Side-chain changes in a minibinder against a porin domain-containing protein

The site on this porin domain-containing protein poses a mixed chemical problem: a binder must cover aromatic and aliphatic side chains on a sheet of strands and a nearby helical segment, while accommodating the charged groups around them. The starting design is a helical minibinder of 68 residues. All structures and binding outcomes here are computed predictions, and none comes from an experiment.

Target sequence: MKLHPVLLSIPVVTLTLLAAPSQAQTAPSQPNYSAYNYLGIGINDHDNGDSLVLEGSYAFKAPYFVSGYYRNFDNDAGGSSDAFNIKLGRYFWLNNGLTADFGVRAGHVDFGPVDSNFYGVEGNLRQRINQFEIYGGIGWIDYTDGGSDNQYQVGVNYYLDTNLSIGVGYQDSEYGDGFRFRGSYHF

Starting binder: DDEFDRLLDRIIADAVIAVIDKKFPEMTEEKRAVLKSGDEEKILKLLEGENGGQYALLYMAFITEAMQ

Predicted starting complex, target first:
Amino acid sequence: MKLHPVLLSIPVVTLTLLAAPSQAQTAPSQPNYSAYNYLGIGINDHDNGDSLVLEGSYAFKAPYFVSGYYRNFDNDAGGSSDAFNIKLGRYFWLNNGLTADFGVRAGHVDFGPVDSNFYGVEGNLRQRINQFEIYGGIGWIDYTDGGSDNQYQVGVNYYLDTNLSIGVGYQDSEYGDGFRFRGSYHF
Amino acid sequence: DDEFDRLLDRIIADAVIAVIDKKFPEMTEEKRAVLKSGDEEKILKLLEGENGGQYALLYMAFITEAMQ
């Protein structure tokens, strides 16, 4: 049996999503929900190198947002490479501080000797519990040069106040696998 | 405002559906009809099964379309 604890959360998410159309239009004012206005910086720690990451999101018109991600990877063996993507998405404020989002992504990755554009989809869940935010997401991409990849991310953010958070997580994506560390400004 | 929201919903939902349709051709019209049916028990079975993430993305896209 594999990652059962992660899979056991699917029924809870499912029931919340089934209720979302009846409740998504009235913004609940009581629980803190996740927001889509932020600018973050951090690092990814890979087995063979480290990445500097810049990311951001802007909710230009609720419930729509655009987000971006940029990574510079430094290989332990030498050399560096870049990657970026943009996502256009929509979010749903569900129940009890749970937020879901989904959208489309397009971007470019450099693997060193080869590079490619890609496009795909991504979905996330973000649960606020007081100053904590637990998150998880999955996605699929196709490379324009052929091939495909899966992605996932999980982690925890801690809000020092309403405008500042720090976070740790783990990812396995087109940008490599490894631990992620972030500091974010929320506006 | 309302017309712009409908455009954004269509762009996002249609793009997600197109990617899912291309990536996962094993999804049948029967399974898509279940996601649109409002039958919570059948929808839950799809989301709990293999490829549950793909069904969840498609379900959110269908909800987005229905809100138009």

Each trial alters the parent sequence, meaning the best design so far. Changed residues always belong to the binder.

Trial 1 combines Glu40→Ile, Met60→Phe and Thr64→Tyr. Glu40 grazes target Leu18, Met60 rests against target Leu17, Phe92, Asp101 and Phe102, and Thr64 meets target Arg90 and Phe102. The variant scores far below the parent sequence. No reliable pose emerges; two added rings may crowd the surface around target Phe102, but the changes are not separated.

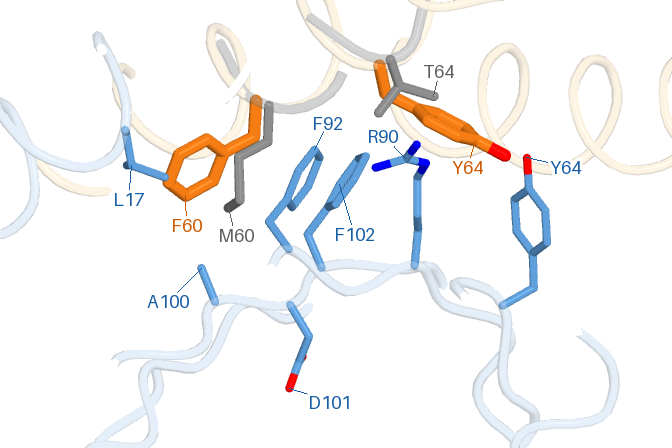
Met60→Phe and Thr64→Tyr overlaid on the parent pose near target Arg90, Phe92 and Phe102, with old side chains gray, new ones orange and target residues blue. These views use one predicted model apiece and draw its polar contacts as dashes; some don't hold up in repeat predictions, and the text doesn't count them.

Trial 2 makes Ile43→Leu, at a contact with target Leu18, and Thr64→Met, beside target Arg90 and Phe102. The predicted effect is strongly negative, and the binder cannot be placed with confidence. Both variants that enlarge Thr64 fare badly, hinting at limited room, though each carries other changes.

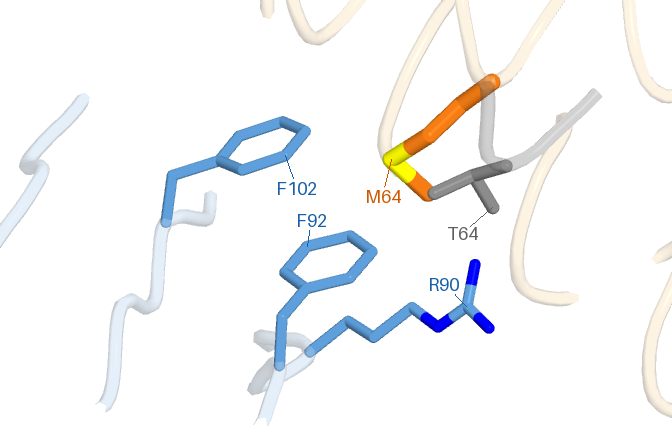
Thr64→Met beside target Arg90, Phe92 and Phe102.

Trial 3 introduces Leu8→Glu and Leu47→Val. Binder Leu8 lies against target Phe60 and Tyr64, and Leu47 against target Thr14. This design comes out far behind in the prediction. Glu8 pairs with target Lys61 and Val47 adds target Ile10, but binder Asp1, Ile12 and Leu57 each lose an interaction. A salt bridge may be poor compensation for putting charge against an aromatic patch.

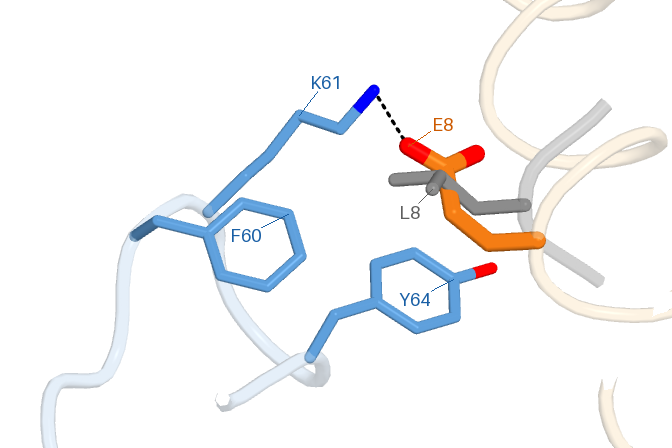
Leu8→Glu with target Phe60, Lys61 and Tyr64.

Trial 4 pairs Lys23→Arg with Ile43→Val. Lys23 touches target Trp140, forms a salt bridge with Asp142 and hydrogen-bonds to Ser148, while Ile43 meets target Leu18. The predicted effect is positive, and both changes are kept. Arg23 retains those partners and adds a hydrogen bond to target Asn150, whereas Val43 has no lasting contact. The broad guanidinium group plausibly suits this aromatic and polar patch, although its contribution is not isolated.

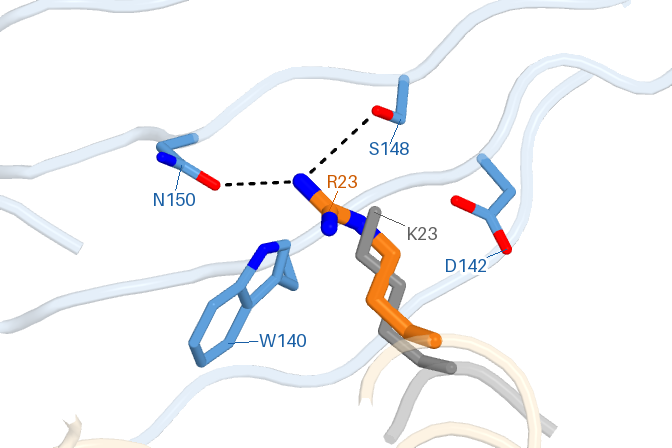
Lys23→Arg among target Trp140, Asp142, Ser148 and Asn150.

Trial 5 tests Val43→Ala, at a position without a steady partner, and Leu57→Gln, where leucine touches target Val121. The variant scores far below the parent sequence and yields no trustworthy pose. A polar amide on a nonpolar surface is one possible cause.

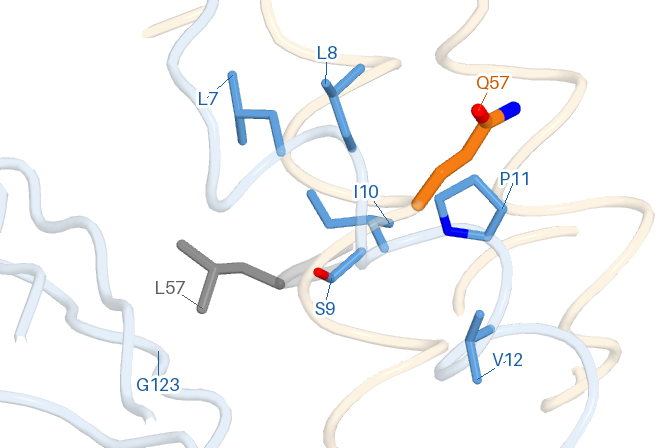
Leu57→Gln overlaid on the parent pose, with target Pro11, Val12 and Gly123.

Trial 6 makes Val19→Ile and Ile20→Leu in the first helix. Val19 covers target Tyr119, Gly120 and Val121, and Ile20 brushes target Val121 and Trp140. The pair comes out ahead in the prediction and is carried forward. Ile19 keeps the same partners and Leu20 only grazes target Val121, so the contacts do not explain the gain.

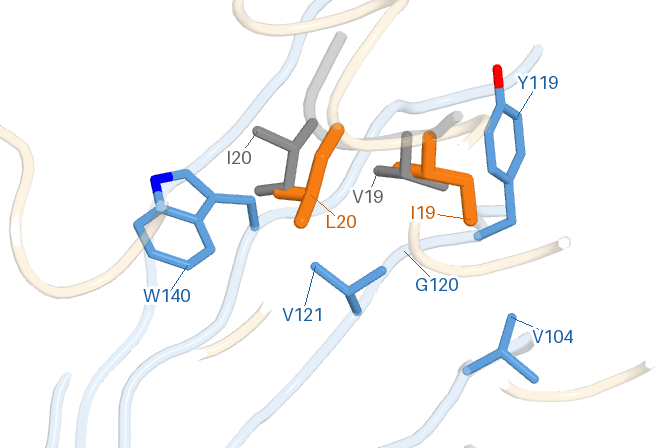
Val19→Ile and Ile20→Leu near target Tyr119, Val121 and Trp140.

Trial 7 brings together Val16→Gly, Glu50→Arg and Ala66→Ser. Only Val16 has steady contacts, with target Phe102, Gly103 and Val121. The design scores above the parent sequence and replaces it. Gly16 makes little contact, and Arg50 and Ser66 none that persists. The pose shifts, bringing binder Leu20, Arg23 and Glu40 against target Val121, Asp142 and Thr16, respectively, while some fourth-helix contacts lapse. Removing the valine side chain may let the binder settle differently, but no single change can be credited.

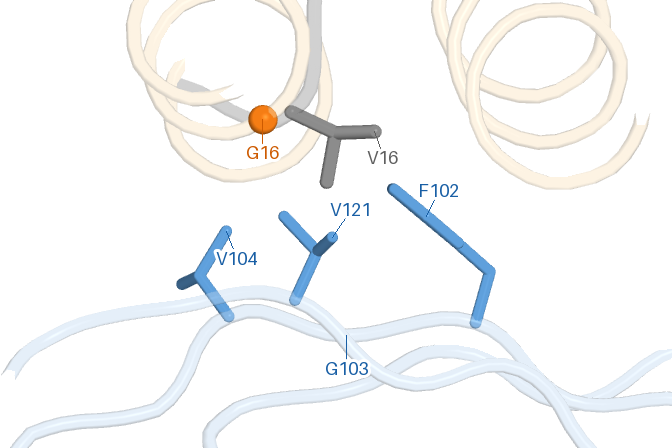
Val16→Gly facing target Phe102, Gly103, Val104 and Val121.

Trial 8 applies Ile12→Ser and Glu48→Arg. Ile12 sits among target Tyr64, Leu88, Gly89 and Phe102, while Glu48 skims target Leu8. The predicted effect is large and negative, with no dependable pose. Small, polar serine probably cannot fill this hydrophobic niche, though the charge reversal may also matter.

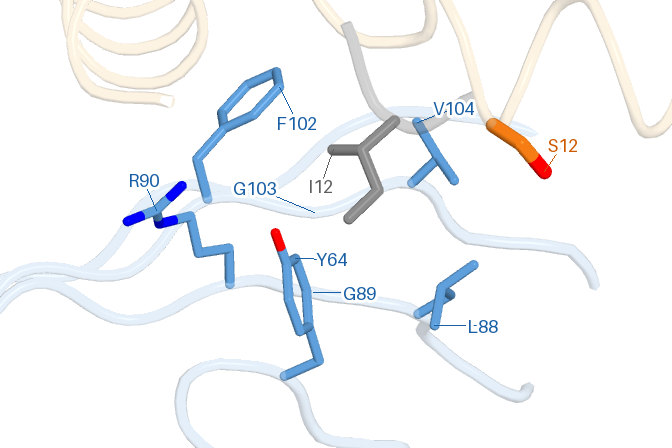
Ile12→Ser overlaid on the parent pose near target Tyr64, Leu88 and Phe102.

Trial 9 comprises Lys31→Met and Leu35→Val, at second-helix positions without steady contacts, and Gly53→Ile, where glycine just reaches target Ile138. The prediction is essentially level, so the parent sequence stays. Ile53 rests on target Ile138 and Asn150, but contacts elsewhere are both gained and lost, perhaps cancelling out.

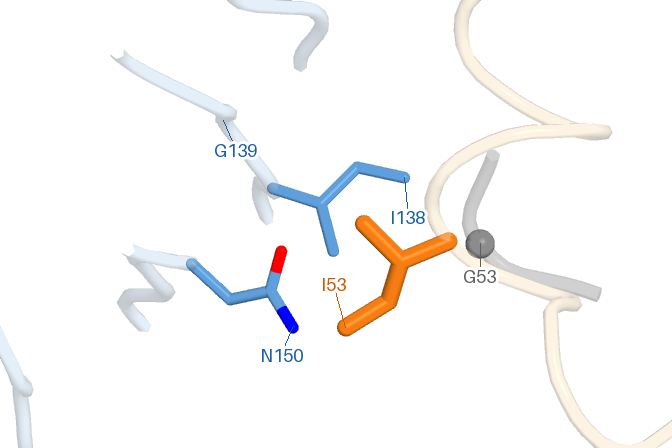
Gly53→Ile beside target Ile138, Gly139 and Asn150.

Trial 10 joins Gly53→Ile to Glu48→Lys, replacing residues in faint contact with target Ile138 and Leu8, respectively. The variant comes out behind in the prediction. Ile53 makes the same contacts as in trial 9, and Lys48 has no stable partner. The comparison casts suspicion on the charge reversal without isolating it.

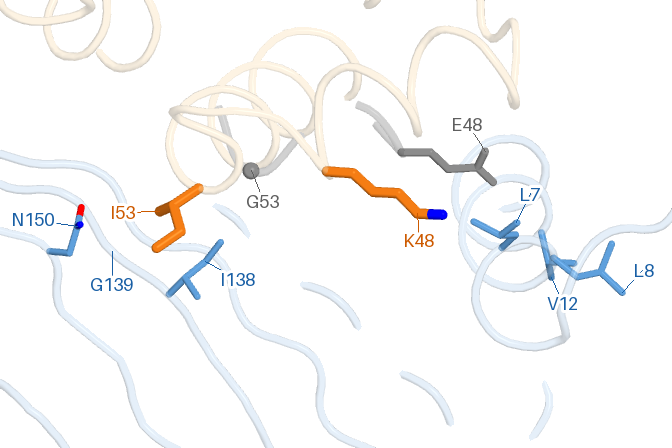
Gly53→Ile and Glu48→Lys with target Leu8, Ile138 and Asn150.

Trial 11 makes Gly49→Ser, at a loop position without steady contact, and Met67→Leu, where methionine lies against target Arg90 and Phe92. It scores below the parent sequence. Leu67 keeps both partners and Ser49 gains none, leaving the decline unexplained by contacts.

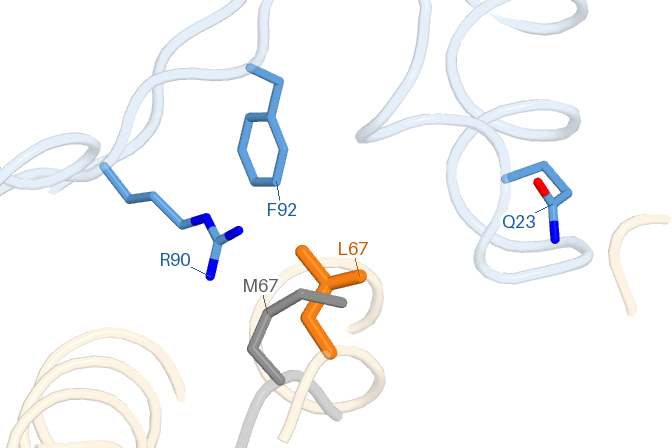
Met67→Leu near target Gln23, Arg90 and Phe92.

Trial 12 alters both ends of the binder with Asp1→Trp and Met67→Gln. Asp1 grazes target Lys61, and Met67 meets target Arg90 and Phe92. The result falls far behind in the prediction. Trp1 finds no steady partner, while Gln67 keeps its neighbors and hydrogen-bonds to target Arg90. That bond may not repay added polarity beside target Phe92, or the tryptophan may be responsible.

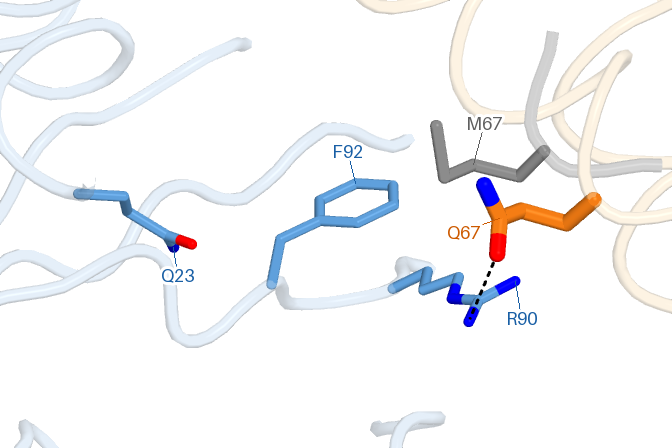
Met67→Gln near target Gln23, Arg90 and Phe92.

Trial 13 combines Asp5→Ala, Asp9→Ala and Met67→Leu. The aspartates form salt bridges with target Lys61 and Arg90, respectively, and both hydrogen-bond to target Tyr64; Met67 touches target Arg90 and Phe92. The predicted effect is negative. In a shifted pose, both alanines still meet target Tyr64, but the salt bridges are gone. Their cost is uncertain because Met67→Leu also accompanies the decline in trial 11.

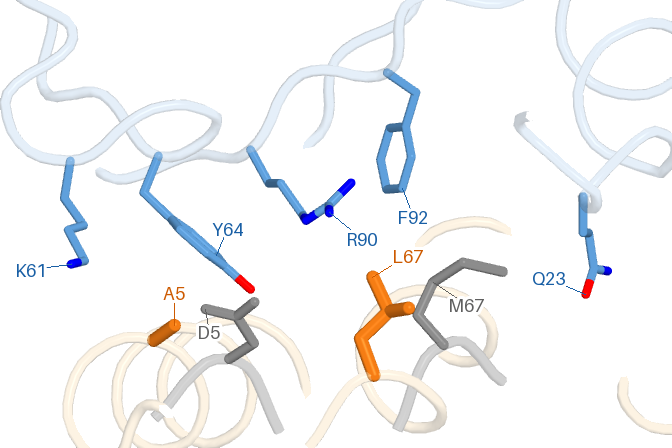
Met67→Leu and Asp5→Ala with target Lys61, Tyr64, Arg90 and Phe92.

Trial 14 tests Asp5→Gly, at the contact with target Lys61 and Tyr64, and Ile63→Asp, where isoleucine rests on target Phe92. The design scores far below the parent sequence. The pose moves, Gly5 retains only the backbone hydrogen bond, and Asp63 lies against target Phe92. Losing an ion pair and placing a carboxylate on a nonpolar ring could both contribute.

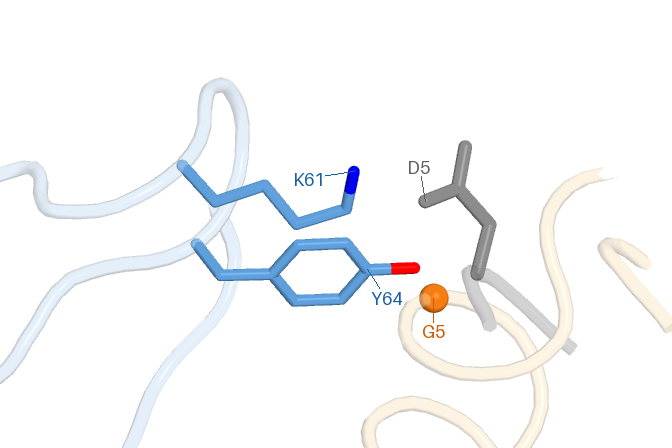
Asp5→Gly beside target Lys61 and Tyr64.

Trial 15 introduces Arg23→Lys and Tyr59→Leu. Arg23 engages target Trp140, Asp142 and Ser148, and Tyr59 touches target Leu15. The prediction puts this variant behind. The pose shifts, Lys23 keeps the salt bridge but loses target Ser148, and Leu59 has no lasting contact. Both replacements may lack the reach of the residues they replace.

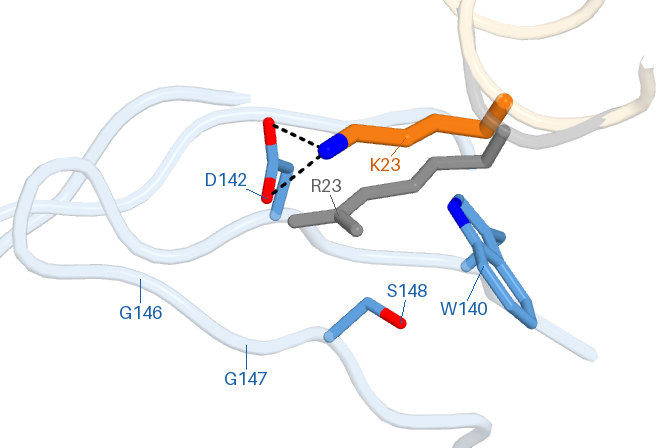
Arg23→Lys among target Trp140, Asp142 and Ser148.

Trial 16 makes Phe4→Met and Tyr59→Phe, at contacts with target Lys61 and Leu15, respectively. The predicted effect is negative. Met4 still meets target Lys61, while Phe59 moves to target Leu17 and Leu18, and binder Glu40 and Leu44 also switch partners. With trial 15, this suggests a preference for tyrosine at position 59, although neither trial tests it alone.

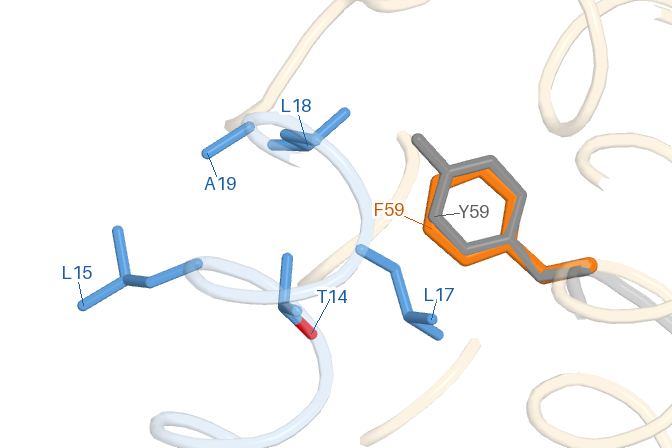
Tyr59→Phe beside target Leu15, Leu17 and Leu18.

Trial 17 applies Phe4→Trp, Glu40→Asp and Leu47→Lys. Phe4 touches target Lys61, Glu40 meets target Leu15 and hydrogen-bonds to Thr16, and Leu47 covers target Pro11. The variant comes out far behind in the prediction. Trp4 keeps its partner, but Asp40 disengages, Lys47 only brushes target Leu15, and binder Arg23 loses its salt bridge. A shorter acid and a new charge probably fit the nonpolar target helix poorly.

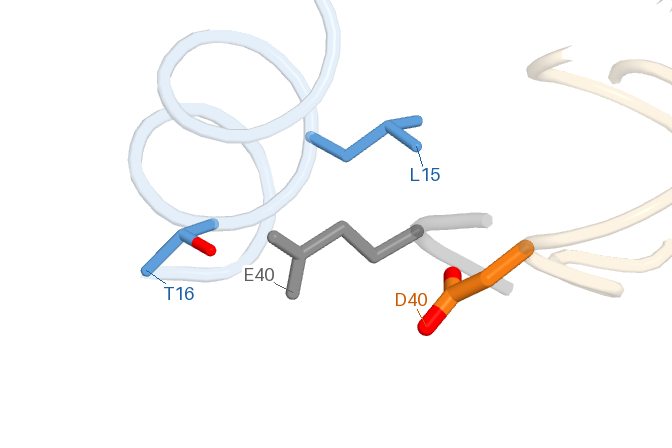
Glu40→Asp near target Leu15 and Thr16.

The best design overall comes from trial 7 and carries Val16→Gly, Val19→Ile, Ile20→Leu, Lys23→Arg, Ile43→Val, Glu50→Arg and Ala66→Ser. It scores far above the starting design, and its interface is predicted with confidence.

Final binder: DDEFDRLLDRIIADAGIAILDKRFPEMTEEKRAVLKSGDEEKVLKLLEGRNGGQYALLYMAFITESMQ

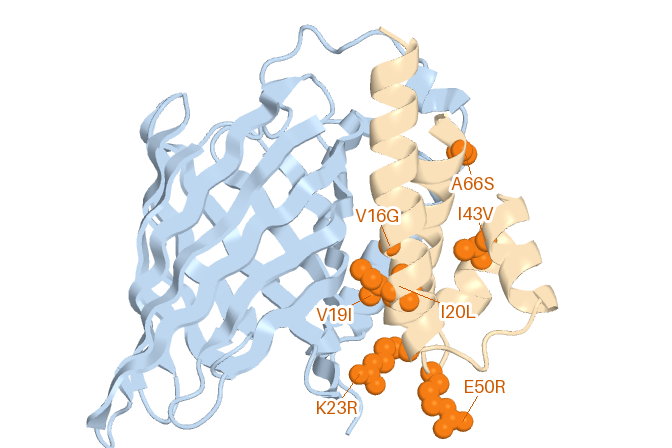
The final complex, with the target pale blue, the binder pale orange and side chains that differ from the start as orange spheres.

The predictions favor a hydrophobic center bordered by matched charges. In the binder's first helix, Leu8 and Ile12 cover the region around target Tyr64, and Ile19 and Leu20 meet target Val121, with glycine accommodated between them at position 16. Binder Leu57, Met60, Ile63 and Met67 extend the nonpolar cover over target Phe102 and Phe92. At the edges, the favored arrangement has acids at binder positions 5 and 9 facing target Lys61 and Arg90, and arginine at 23 facing target Trp140 and Asp142. Binder Glu40, Val43, Leu44, Leu47 and Tyr59 line the target helix.

Because every trial bundles changes, preferences at single positions remain inferences. On that basis, the predictions favor avoiding polar or charged replacements at binder positions 8, 12, 47, 57, 63 and 67, a positive charge at 48, and extra bulk around 60 and 64. They tend to favor preserving nonpolar packing over trading it for a new hydrogen bond or salt bridge.